# Fitting a nanobody to a Streptomyces peptidoglycan-binding protein

An arginine on an exposed loop marked this site, offering a positive charge, a long side chain to pack against and a backbone open to hydrogen bonds. It belonged to a peptidoglycan-binding protein from Streptomyces, possibly represented here by just one domain, and the binder was a nanobody. All structures and outcomes below came from comparing computer predictions of the complex, and none was measured.

Target sequence: MASDVCNFTNQRPRLERGSSGAAVQQAQCYLNSSLTGDGLDVDGEFGPVTEKALRRFQGCADITVDGICGAQTWSHLTLWANGPDFAC

Starting nanobody: QVQLQESGGGLVQAGGSLRLSCAASGRTDGINLMGWFRQAPGKEREFVAAIQWDDGSTNYADSVKGRFTISRDNAKNTVYLQMNSLKPEDTAVYYCAAVVEVAPNVEEFYWGQGTQVTVSS

A model of the two together, with the target as the first chain:
């Protein structure tokens, strides 16, 4: 079993604008590992900056771009974040 | 718990082809996504390709697009990586990975042991 680069929670609830908590921190951590740039504050608040980063990731991963972290997005975040960074 | 077993690695000349396989065993009924990563000596592990288990949607790293094809056999819980037009830069240990829903809203992440691919010039 490989170590996950992000260790806030293994829970995968649906996240959207306005969500808060450890699962948002997990998604923010995964986004920072998957995207280039300045990165997100891992503050556990799913605000406009987090939504924009999520949409960018969804476009890059060639999945539905809706700014909502559902089951499809979670699986891709988990897989992509545990690889090395690349241009996205 | 899920176990992943890669096979099909080996030595191949540049321009050649190999097909990797990764069989999942154990509690496999929650597989959401399977994919491949690779790691060359002295480099960080990098993403290669992934396939969504339910609808077969795929995505690839730019460095392998047009040369590599990921596919699946749901009945065998097996993912494949067809590698064509191989280059020395593709030399690496290739790791299978899986994301598995183990309970509602709970996912676990698994790696295989890796299989060596060596591309000689």
């Amino acid at each position: 079993m490989a170590s996950d680069v992000c260790n806030f929670t293994n829970q995968r609830p649906r996240l959207e604008r306005g969500s808060s908590g450890a699962a948002v921190q997990q998604a923010q951590c995964y986004l920072n590992s998957s995207l280039t740039g300045d990165g997100l504050d891992v503050d556990g608040e799913f605000g406009p900056v987090t939504e924009k980063a999520l949409r960018r990731f969804q476009g890059c991963a060639d999945i539905t771009v809706d700014g909502i972290c559902g089951a499809q997005t979670w699986s891709h975040l988990t897989l992509w974040a545990n690889g090395p960074d690349f241009a996205c | 718990q899920v176990q992943l077993q890669e096979s099909g690695g080996g030595l191949v000349q540049a321009g050649g082809s190999l097909r990797l396989s990764c069989a999942a065993s154990g509690r496999t009924d929650g597989i959401n996504l399977m994919g491949w990563f690779r790691q060359a000596p002295g480099k960080e592990r990098e993403f290669v390709a992934a396939i969504q288990w339910d609808d077969g949607s795929t995505n690839y790293a730019d460095s392998v697009k047009g040369r590599f094809t990921i596919s699946r056999d749901n009945a065998k819980n097996t993912v494949y990586l067809q590698m064509n037009s191989l280059k020395p830069e593709d030399t690496a240990v290739y790791y299978c990975a899986a994301v598995v829903e183990v309970a509602p809203n709970v996912e676990e992440f698994y790696w295989g042991q890796g299989t060596q691919v060596t591309v000689s010039s």

Numbering is sequential along each chain and follows no antibody scheme. The arginine was the target's Arg12, and the nanobody's CDR3 loop ran alongside it and its neighbor Asn10. Nearby, a target helix presented Ser75, His76, Thr78, Leu79 and Asn82. Each candidate carried substitutions in the nanobody and was compared with the baseline, the best design up to that point.

## The helix face and its borders

The first candidate combined L33A in CDR1 with E108D and F109L in CDR3. Leu33 had packed against target Ser75, His76 and Leu79, Glu108 had grazed Met1 and Asn10, and Phe109 had rested on Ala2, Thr78 and Asn82. Predicted binding was far stronger, and all three substitutions entered the baseline.

Ala33 only brushed the helix, Asp108 hydrogen-bonded to target Asn10, and Leu109 lay against Asp4 and Thr78. The binder's Arg45 and Gln52 gained hydrogen bonds to target Asn82 and Ser75, respectively, while its Glu107 lost one to Ser75. Smaller side chains may have let the nanobody settle differently, though no single substitution could be credited.

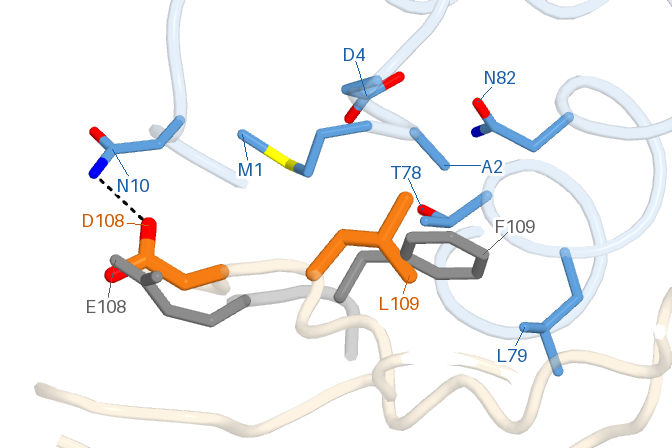
F109L and E108D near target Asp4, Asn10 and Thr78, with old side chains in gray, new ones in orange and target residues in blue. In every panel, a dashed line is a polar contact in that particular model; the discussion ignores those that don't recur across predictions.

Next came Q52L and D108E. Gln52, in CDR2, had hydrogen-bonded to target Ser75 and packed on His76, while Asp108 had bonded to Asn10. This candidate ranked worse. Glu108 kept the bond to Asn10, but Leu52 merely packed against Gln72 and His76. Leucine has no polar group to offer a serine hydroxyl, which plausibly contributed.

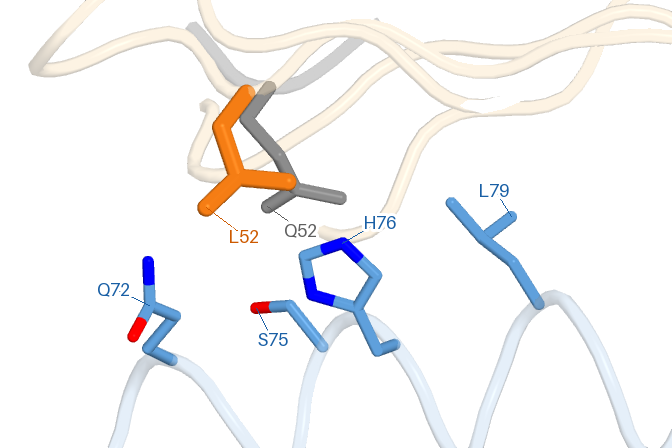
Q52L beside target Gln72, Ser75 and His76.

V99P and L109V changed two CDR3 residues that shared target Thr78. Val99 had also touched Ser75 and Leu79, and Leu109 had reached Asp4. The pair was predicted to destabilize the complex greatly. Pro99 lost Ser75 and Val109 lost Asp4, although binder Glu107 gained a hydrogen bond to Thr78. Thinner packing was a likely cause, and proline may also have constrained the loop.

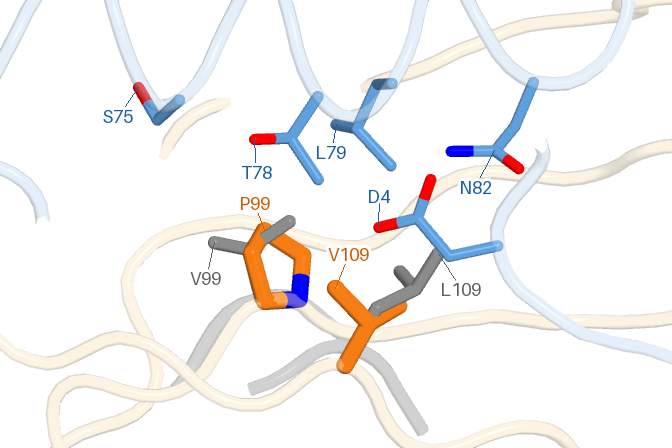
V99P and L109V with target Asp4, Ser75, Thr78 and Leu79.

Another candidate paired V99W, at the valine facing target Ser75, Thr78 and Leu79, with N105K. Asn105, in CDR3, had packed on Arg12 and Pro13 and shared a backbone hydrogen bond with Arg12. Predicted binding was far weaker, and no reliable arrangement of the complex emerged. Tryptophan may have crowded the helix, or lysine may have been repelled by the arginine.

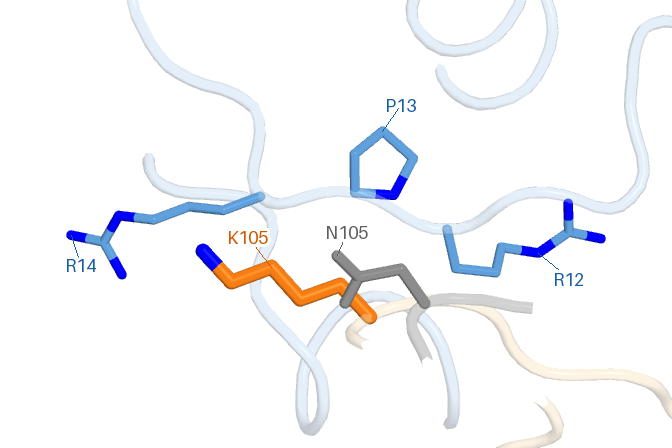
N105K near target Arg12, Pro13 and Arg14.

V99I and D108Y followed, replacing the same helix-facing valine and the aspartate bonded to target Asn10. The combination was predicted to be beneficial and became the baseline.

Ile99 touched the same three helix residues as valine had, and Tyr108 packed on Asn10. The binder's Trp111 gained contact with target Ser3, while its Glu107 lost the salt bridge to Arg12. Isoleucine's extra carbon and tyrosine's broad ring may have improved the fit, but their shares could not be separated.

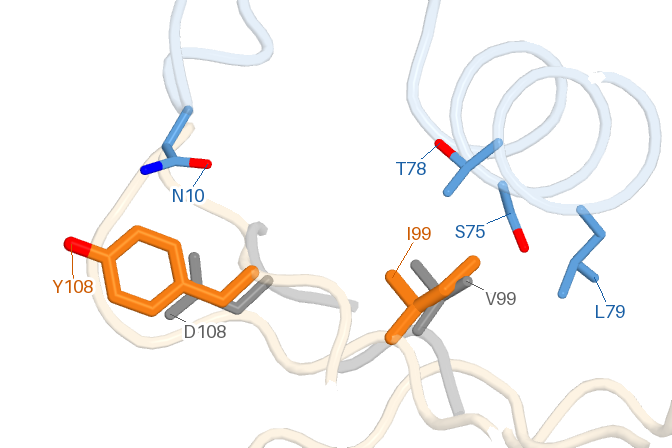
V99I and D108Y with target Asn10, Ser75, Thr78 and Leu79.

## CDR3 between the target's loop and helix

N59Q, V106K and E107P were tested together. Asn59, in CDR2, had hydrogen-bonded to target His76. In CDR3, Val106 had packed on Asn10, and Glu107 had lain against Arg12 while bonding backbone to backbone with Asn10. The candidate ranked far worse, and its placement was too uncertain to read contacts from. Proline lacks a backbone NH and could have disrupted the pairing, while lysine added positive charge near Arg12.

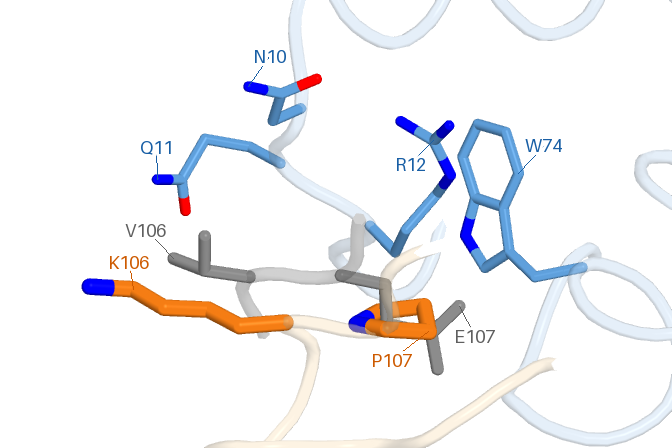
E107P and V106K near target Asn10, Gln11 and Arg12.

I99V and L109V each removed a carbon, one from the contact with target Ser75, Thr78 and Leu79, the other from the contact with Asp4 and Thr78. The pair was predicted to be strongly deleterious. The model could not place this nanobody with confidence, so looser packing around Thr78 remained only a possible explanation.

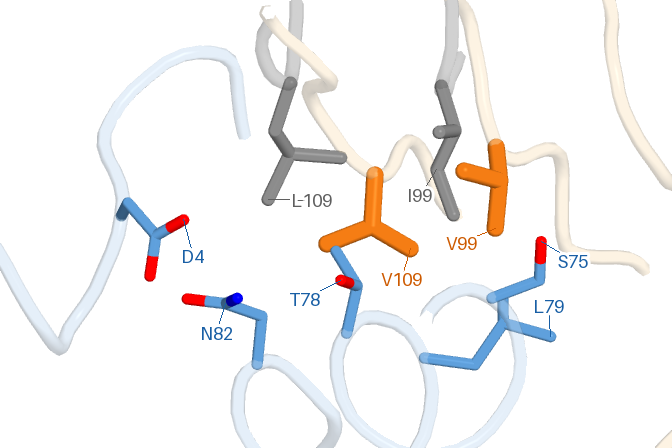
I99V and L109V with target Asp4, Ser75, Thr78 and Leu79.

With Ile99 left in place, L109V was then joined by Y108E. Leu109 had spanned target Asp4 and Thr78, and Tyr108 had covered Asn10. Predicted binding was much weaker. Glu108 hydrogen-bonded to Asn10 and binder Glu107 regained its salt bridge to Arg12, but Val109 scarcely reached either of leucine's partners. The polar gains apparently could not replace the lost packing.

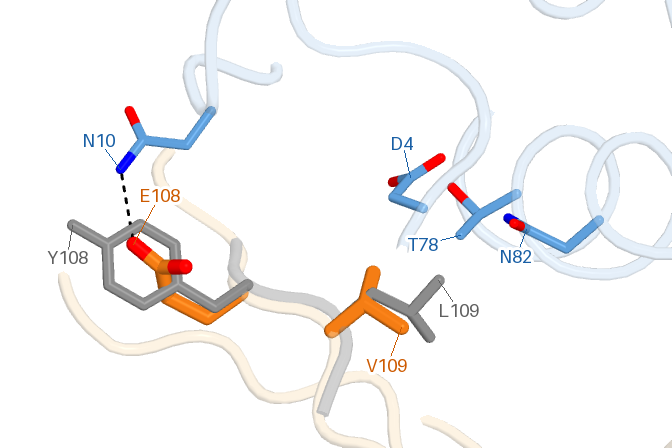
L109V and Y108E near target Asp4, Asn10 and Thr78.

The following candidate united I99V, Y108E and L109V, altering the contacts with the target helix, Asn10 and the Asp4–Thr78 pair, respectively. It ranked far below the baseline. Positions 108 and 109 behaved as in the previous candidate, the salt bridge returned, and Val99 lost Ser75. Binder Asn59 gained packing on target Trp80 and a hydrogen bond to the Ala61 backbone, but these additions seemingly did not offset the poorer fit in CDR3.

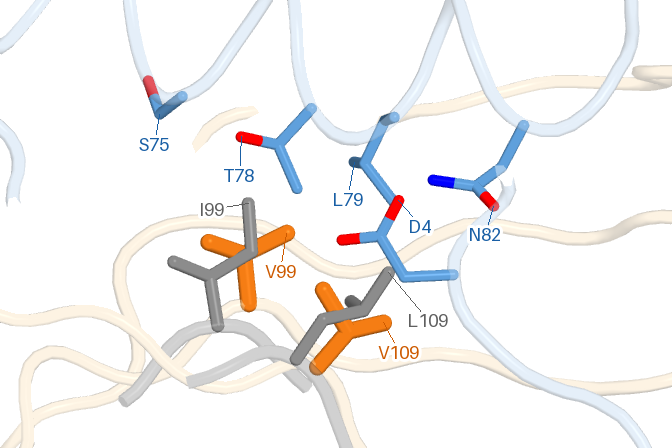
I99V and L109V beside target Asp4, Thr78 and Leu79.

Q52L, Y108Q and L109S replaced the binder's hydrogen-bond partner for target Ser75, its ring on Asn10 and its leucine on Asp4 and Thr78. The set was predicted to destabilize the complex severely, and it yielded no trustworthy binding geometry. Losing a polar bond and two sizable packing surfaces at once may have left too little to orient the nanobody.

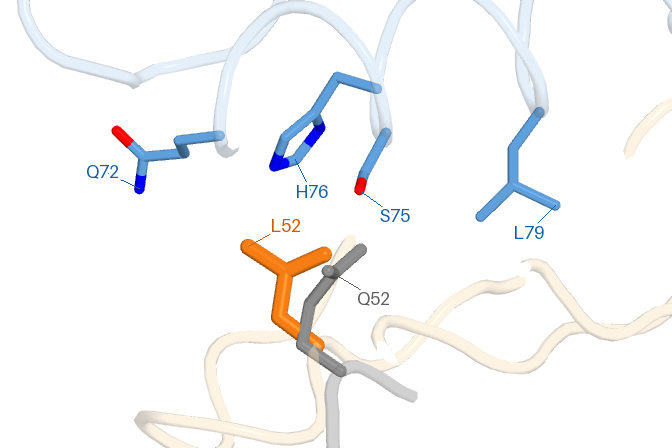
Q52L with target Gln72, Ser75, His76 and Leu79.

In N105Y, E107D and L109Q, the first two substitutions fell on residues that had packed against target Arg12 and paired with the loop's backbone. The third replaced the leucine on Asp4 and Thr78. This candidate ranked much worse. Its position on the target was unresolved, leaving the cause open, although aspartate shortened one packing side chain and glutamine made another polar.

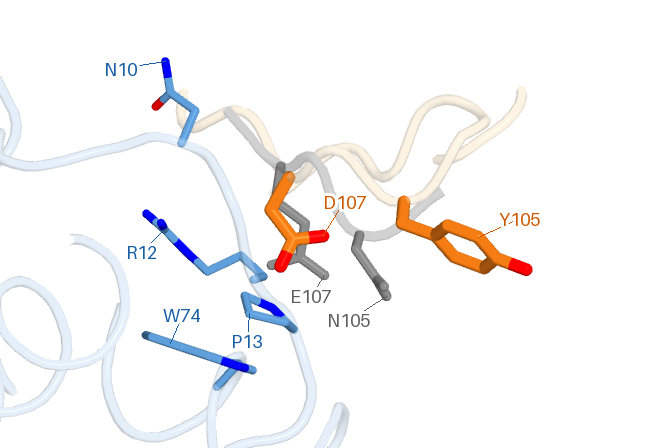
N105Y and E107D, laid onto the baseline's pose, near target Asn10, Arg12 and Pro13.

V106I and L109I changed the valine on target Asn10 and the leucine on Asp4 and Thr78. Predicted binding was weaker. Both isoleucines kept those partners, binder Glu107 formed its salt bridge, and Tyr108 gained a hydrogen bond to Asn10. Binder Glu46 was also no longer close to the like charge of target Asp85. The contacts did not explain the decline, though isoleucine's branch near the backbone may have fitted position 109 less well.

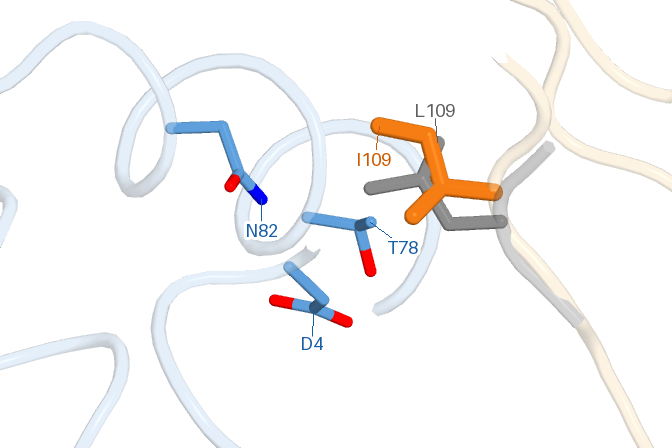
L109I beside target Asp4, Thr78 and Asn82.

## The arginine loop and neighboring contacts

Q52D and N105D introduced two negative charges. Gln52 had engaged target Ser75 and His76, and Asn105 had lain along Arg12 and Pro13. The result was a far worse ranking. Asp105 preserved the backbone bond and packing but formed no salt bridge with the arginine. Asp52 lost both helix partners and only grazed Gln72, suggesting that it was too short to do glutamine's job.

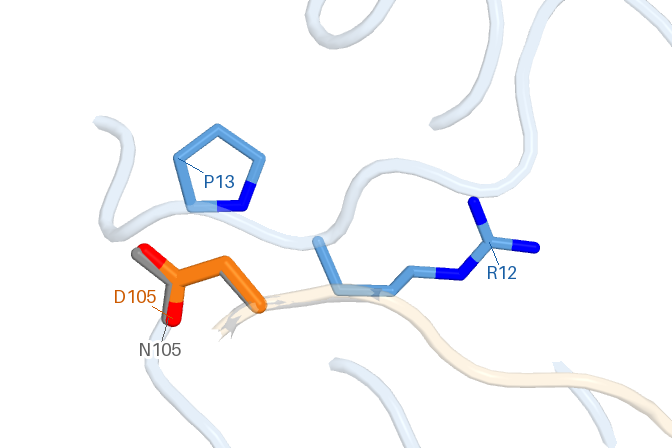
N105D next to target Arg12 and Pro13.

I99V was next combined with N105Y and E107Q. Ile99 had packed on target Ser75, Thr78 and Leu79, while Asn105 and Glu107 had made the backbone bonds to Arg12 and Asn10. Together they were predicted to be neutral, and the baseline stayed.

Tyr105 and Gln107 kept those bonds and their packing on Arg12, and Gln107 added a hydrogen bond to Thr78. Val99 lost Ser75, and binder Val106 lost Asn10. Backbone pairing can survive a change of side chain, which probably helped here, although gains and losses may also have canceled.

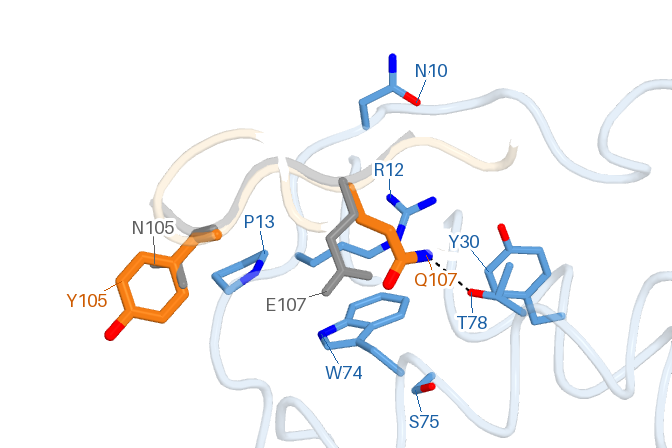
N105Y and E107Q with target Asn10, Arg12, Pro13 and Thr78.

V106T, E107Y and Y108Q altered three consecutive residues that had all contacted target Asn10, with Glu107 also packing on Arg12. They were predicted to be highly deleterious. Tyr107 retained the backbone bond and Thr106 added a hydrogen bond to Gln11, but Gln108 hardly touched Asn10. Binder Arg45 and Trp111 both lost target Ser3, while Gln52 and Asn59 gained bonds to His76 and Ala61. The nanobody may have shifted away from the target's N-terminus.

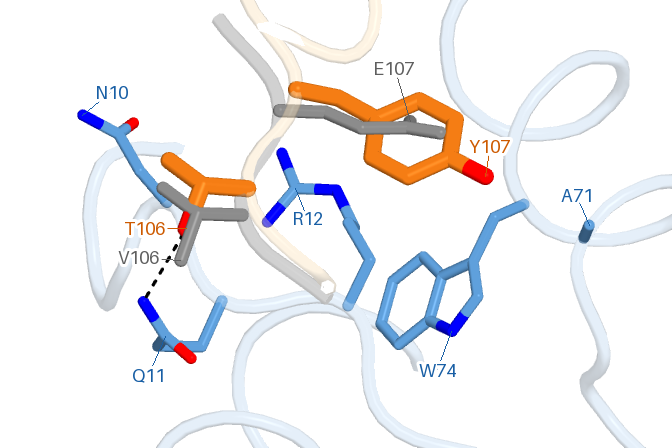
E107Y and V106T near target Asn10, Gln11 and Arg12.

N105K, Y108F and L109K replaced the residues lying on target Arg12 and Pro13, on Asn10, and on Asp4 and Thr78, respectively. Predicted binding was far weaker, with no dependable model of the interface. Lysine at 109 might have seemed a match for Asp4, but it gave up leucine's branched nonpolar surface, and lysine at 105 again risked repulsion from Arg12.

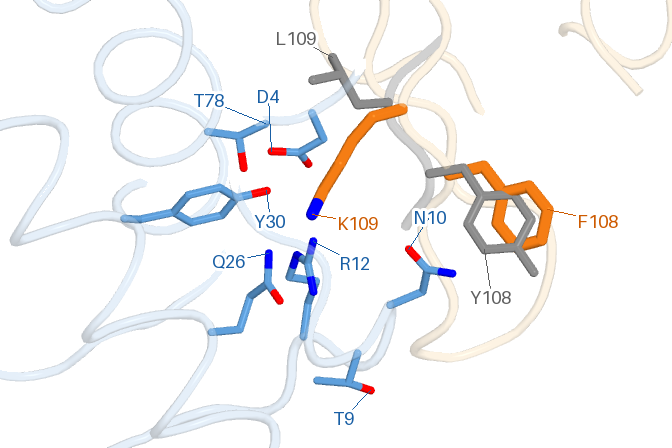
L109K and Y108F, laid onto the baseline's pose, near target Asp4, Asn10 and Thr78.

## Polar groups along the helix

A33Y, N59H and L109N involved all three CDRs. Ala33 had lightly touched target Ser75 and Leu79, Asn59 had bonded to His76, and Leu109 had packed on Asp4 and Thr78. The candidate ranked worse. Tyr33 packed on Ser75 and Leu79, and Asn109 hydrogen-bonded to Asp4 while keeping Thr78. However, His59 lost the bond to His76, and binder Gln52 lost both its helix contacts. The bulk at 33 may have displaced CDR2.

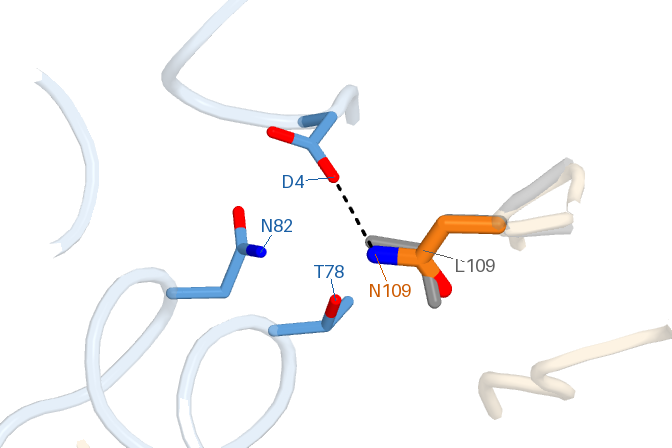
L109N with target Asp4, Thr78 and Asn82.

A33T, I99E and Y108E put polar groups in place of the alanine skimming target Ser75 and Leu79, the isoleucine on the helix and the tyrosine on Asn10. They were predicted to destabilize the complex. Thr33 and Glu99 both hydrogen-bonded to Ser75, Glu99 kept the helix packing, and Glu108 bonded to Asn10. Binder Gln52 again lost Ser75 and His76. The new groups may have competed with it for the serine, and partly burying a charge at 99 could have been costly.

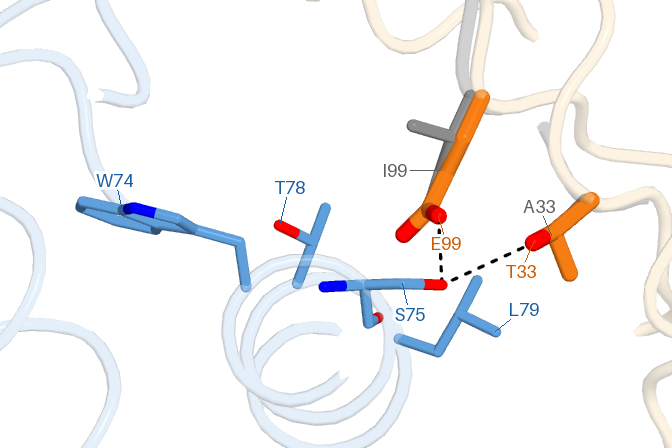
I99E and A33T facing target Ser75, Thr78 and Leu79.

Q52L, V106S and L109V changed the glutamine on target Ser75 and His76, the valine on Asn10 and the leucine on Asp4 and Thr78. Predicted binding was much weaker. Leu52 retained only His76, Ser106 hydrogen-bonded to Asn10, and Val109 exchanged leucine's packing for a backbone bond to Ser3. Binder Glu107 regained its salt bridge and Tyr108 bonded to Asn10, yet the extra polar contacts again appeared to be poor compensation.

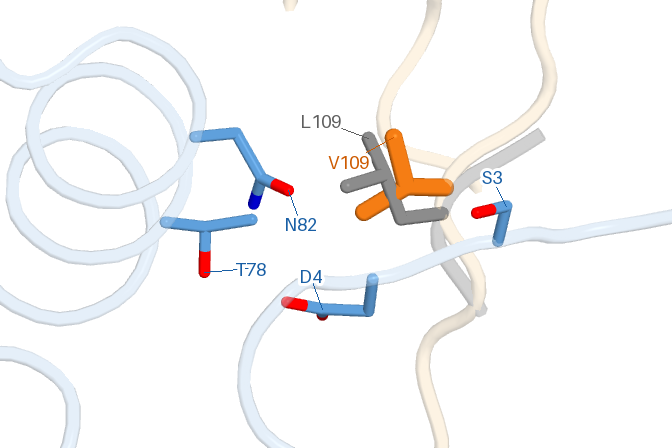
L109V near target Ser3, Asp4 and Thr78.

## What the target wants

The best design was the candidate that introduced V99I and D108Y. Relative to the start it carried L33A, V99I, E108Y and F109L, and it ranked far better, with a confidently modelled interface.

Final nanobody: QVQLQESGGGLVQAGGSLRLSCAASGRTDGINAMGWFRQAPGKEREFVAAIQWDDGSTNYADSVKGRFTISRDNAKNTVYLQMNSLKPEDTAVYYCAAIVEVAPNVEYLYWGQGTQVTVSS

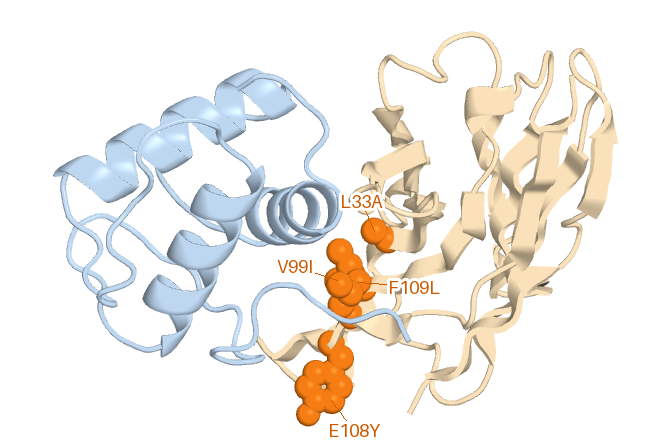
The whole final complex, with the target in pale blue, the binder in pale orange and side chains that differ from the start as orange spheres.

The predictions favored medium-sized nonpolar side chains against the target helix: binder Ile99 on Ser75, Thr78 and Leu79, and Leu109 between Asp4 and Thr78. Every candidate that replaced Leu109 ranked lower, though each carried other substitutions too. They also favored a small residue at 33, with Gln52 and Asn59 free to hydrogen-bond to target Ser75 and His76. The binder's framework residues Phe37, Arg45, Phe47 and Trp111 completed the interface around target Asn82, Gly83 and the N-terminus, but were never varied.

Along the target's arginine loop, the predictions favored backbone pairing through binder positions 105 and 107, with Val106 and Tyr108 packed on Asn10. A salt bridge to Arg12 appeared dispensable, and tyrosine at 105 with glutamine at 107 was tolerated in one combination. The disfavored combinations suggested avoiding lysine at 105 or 106, proline at 99 or 107, tryptophan at 99, valine at 109, and trading close packing for extra hydrogen bonds.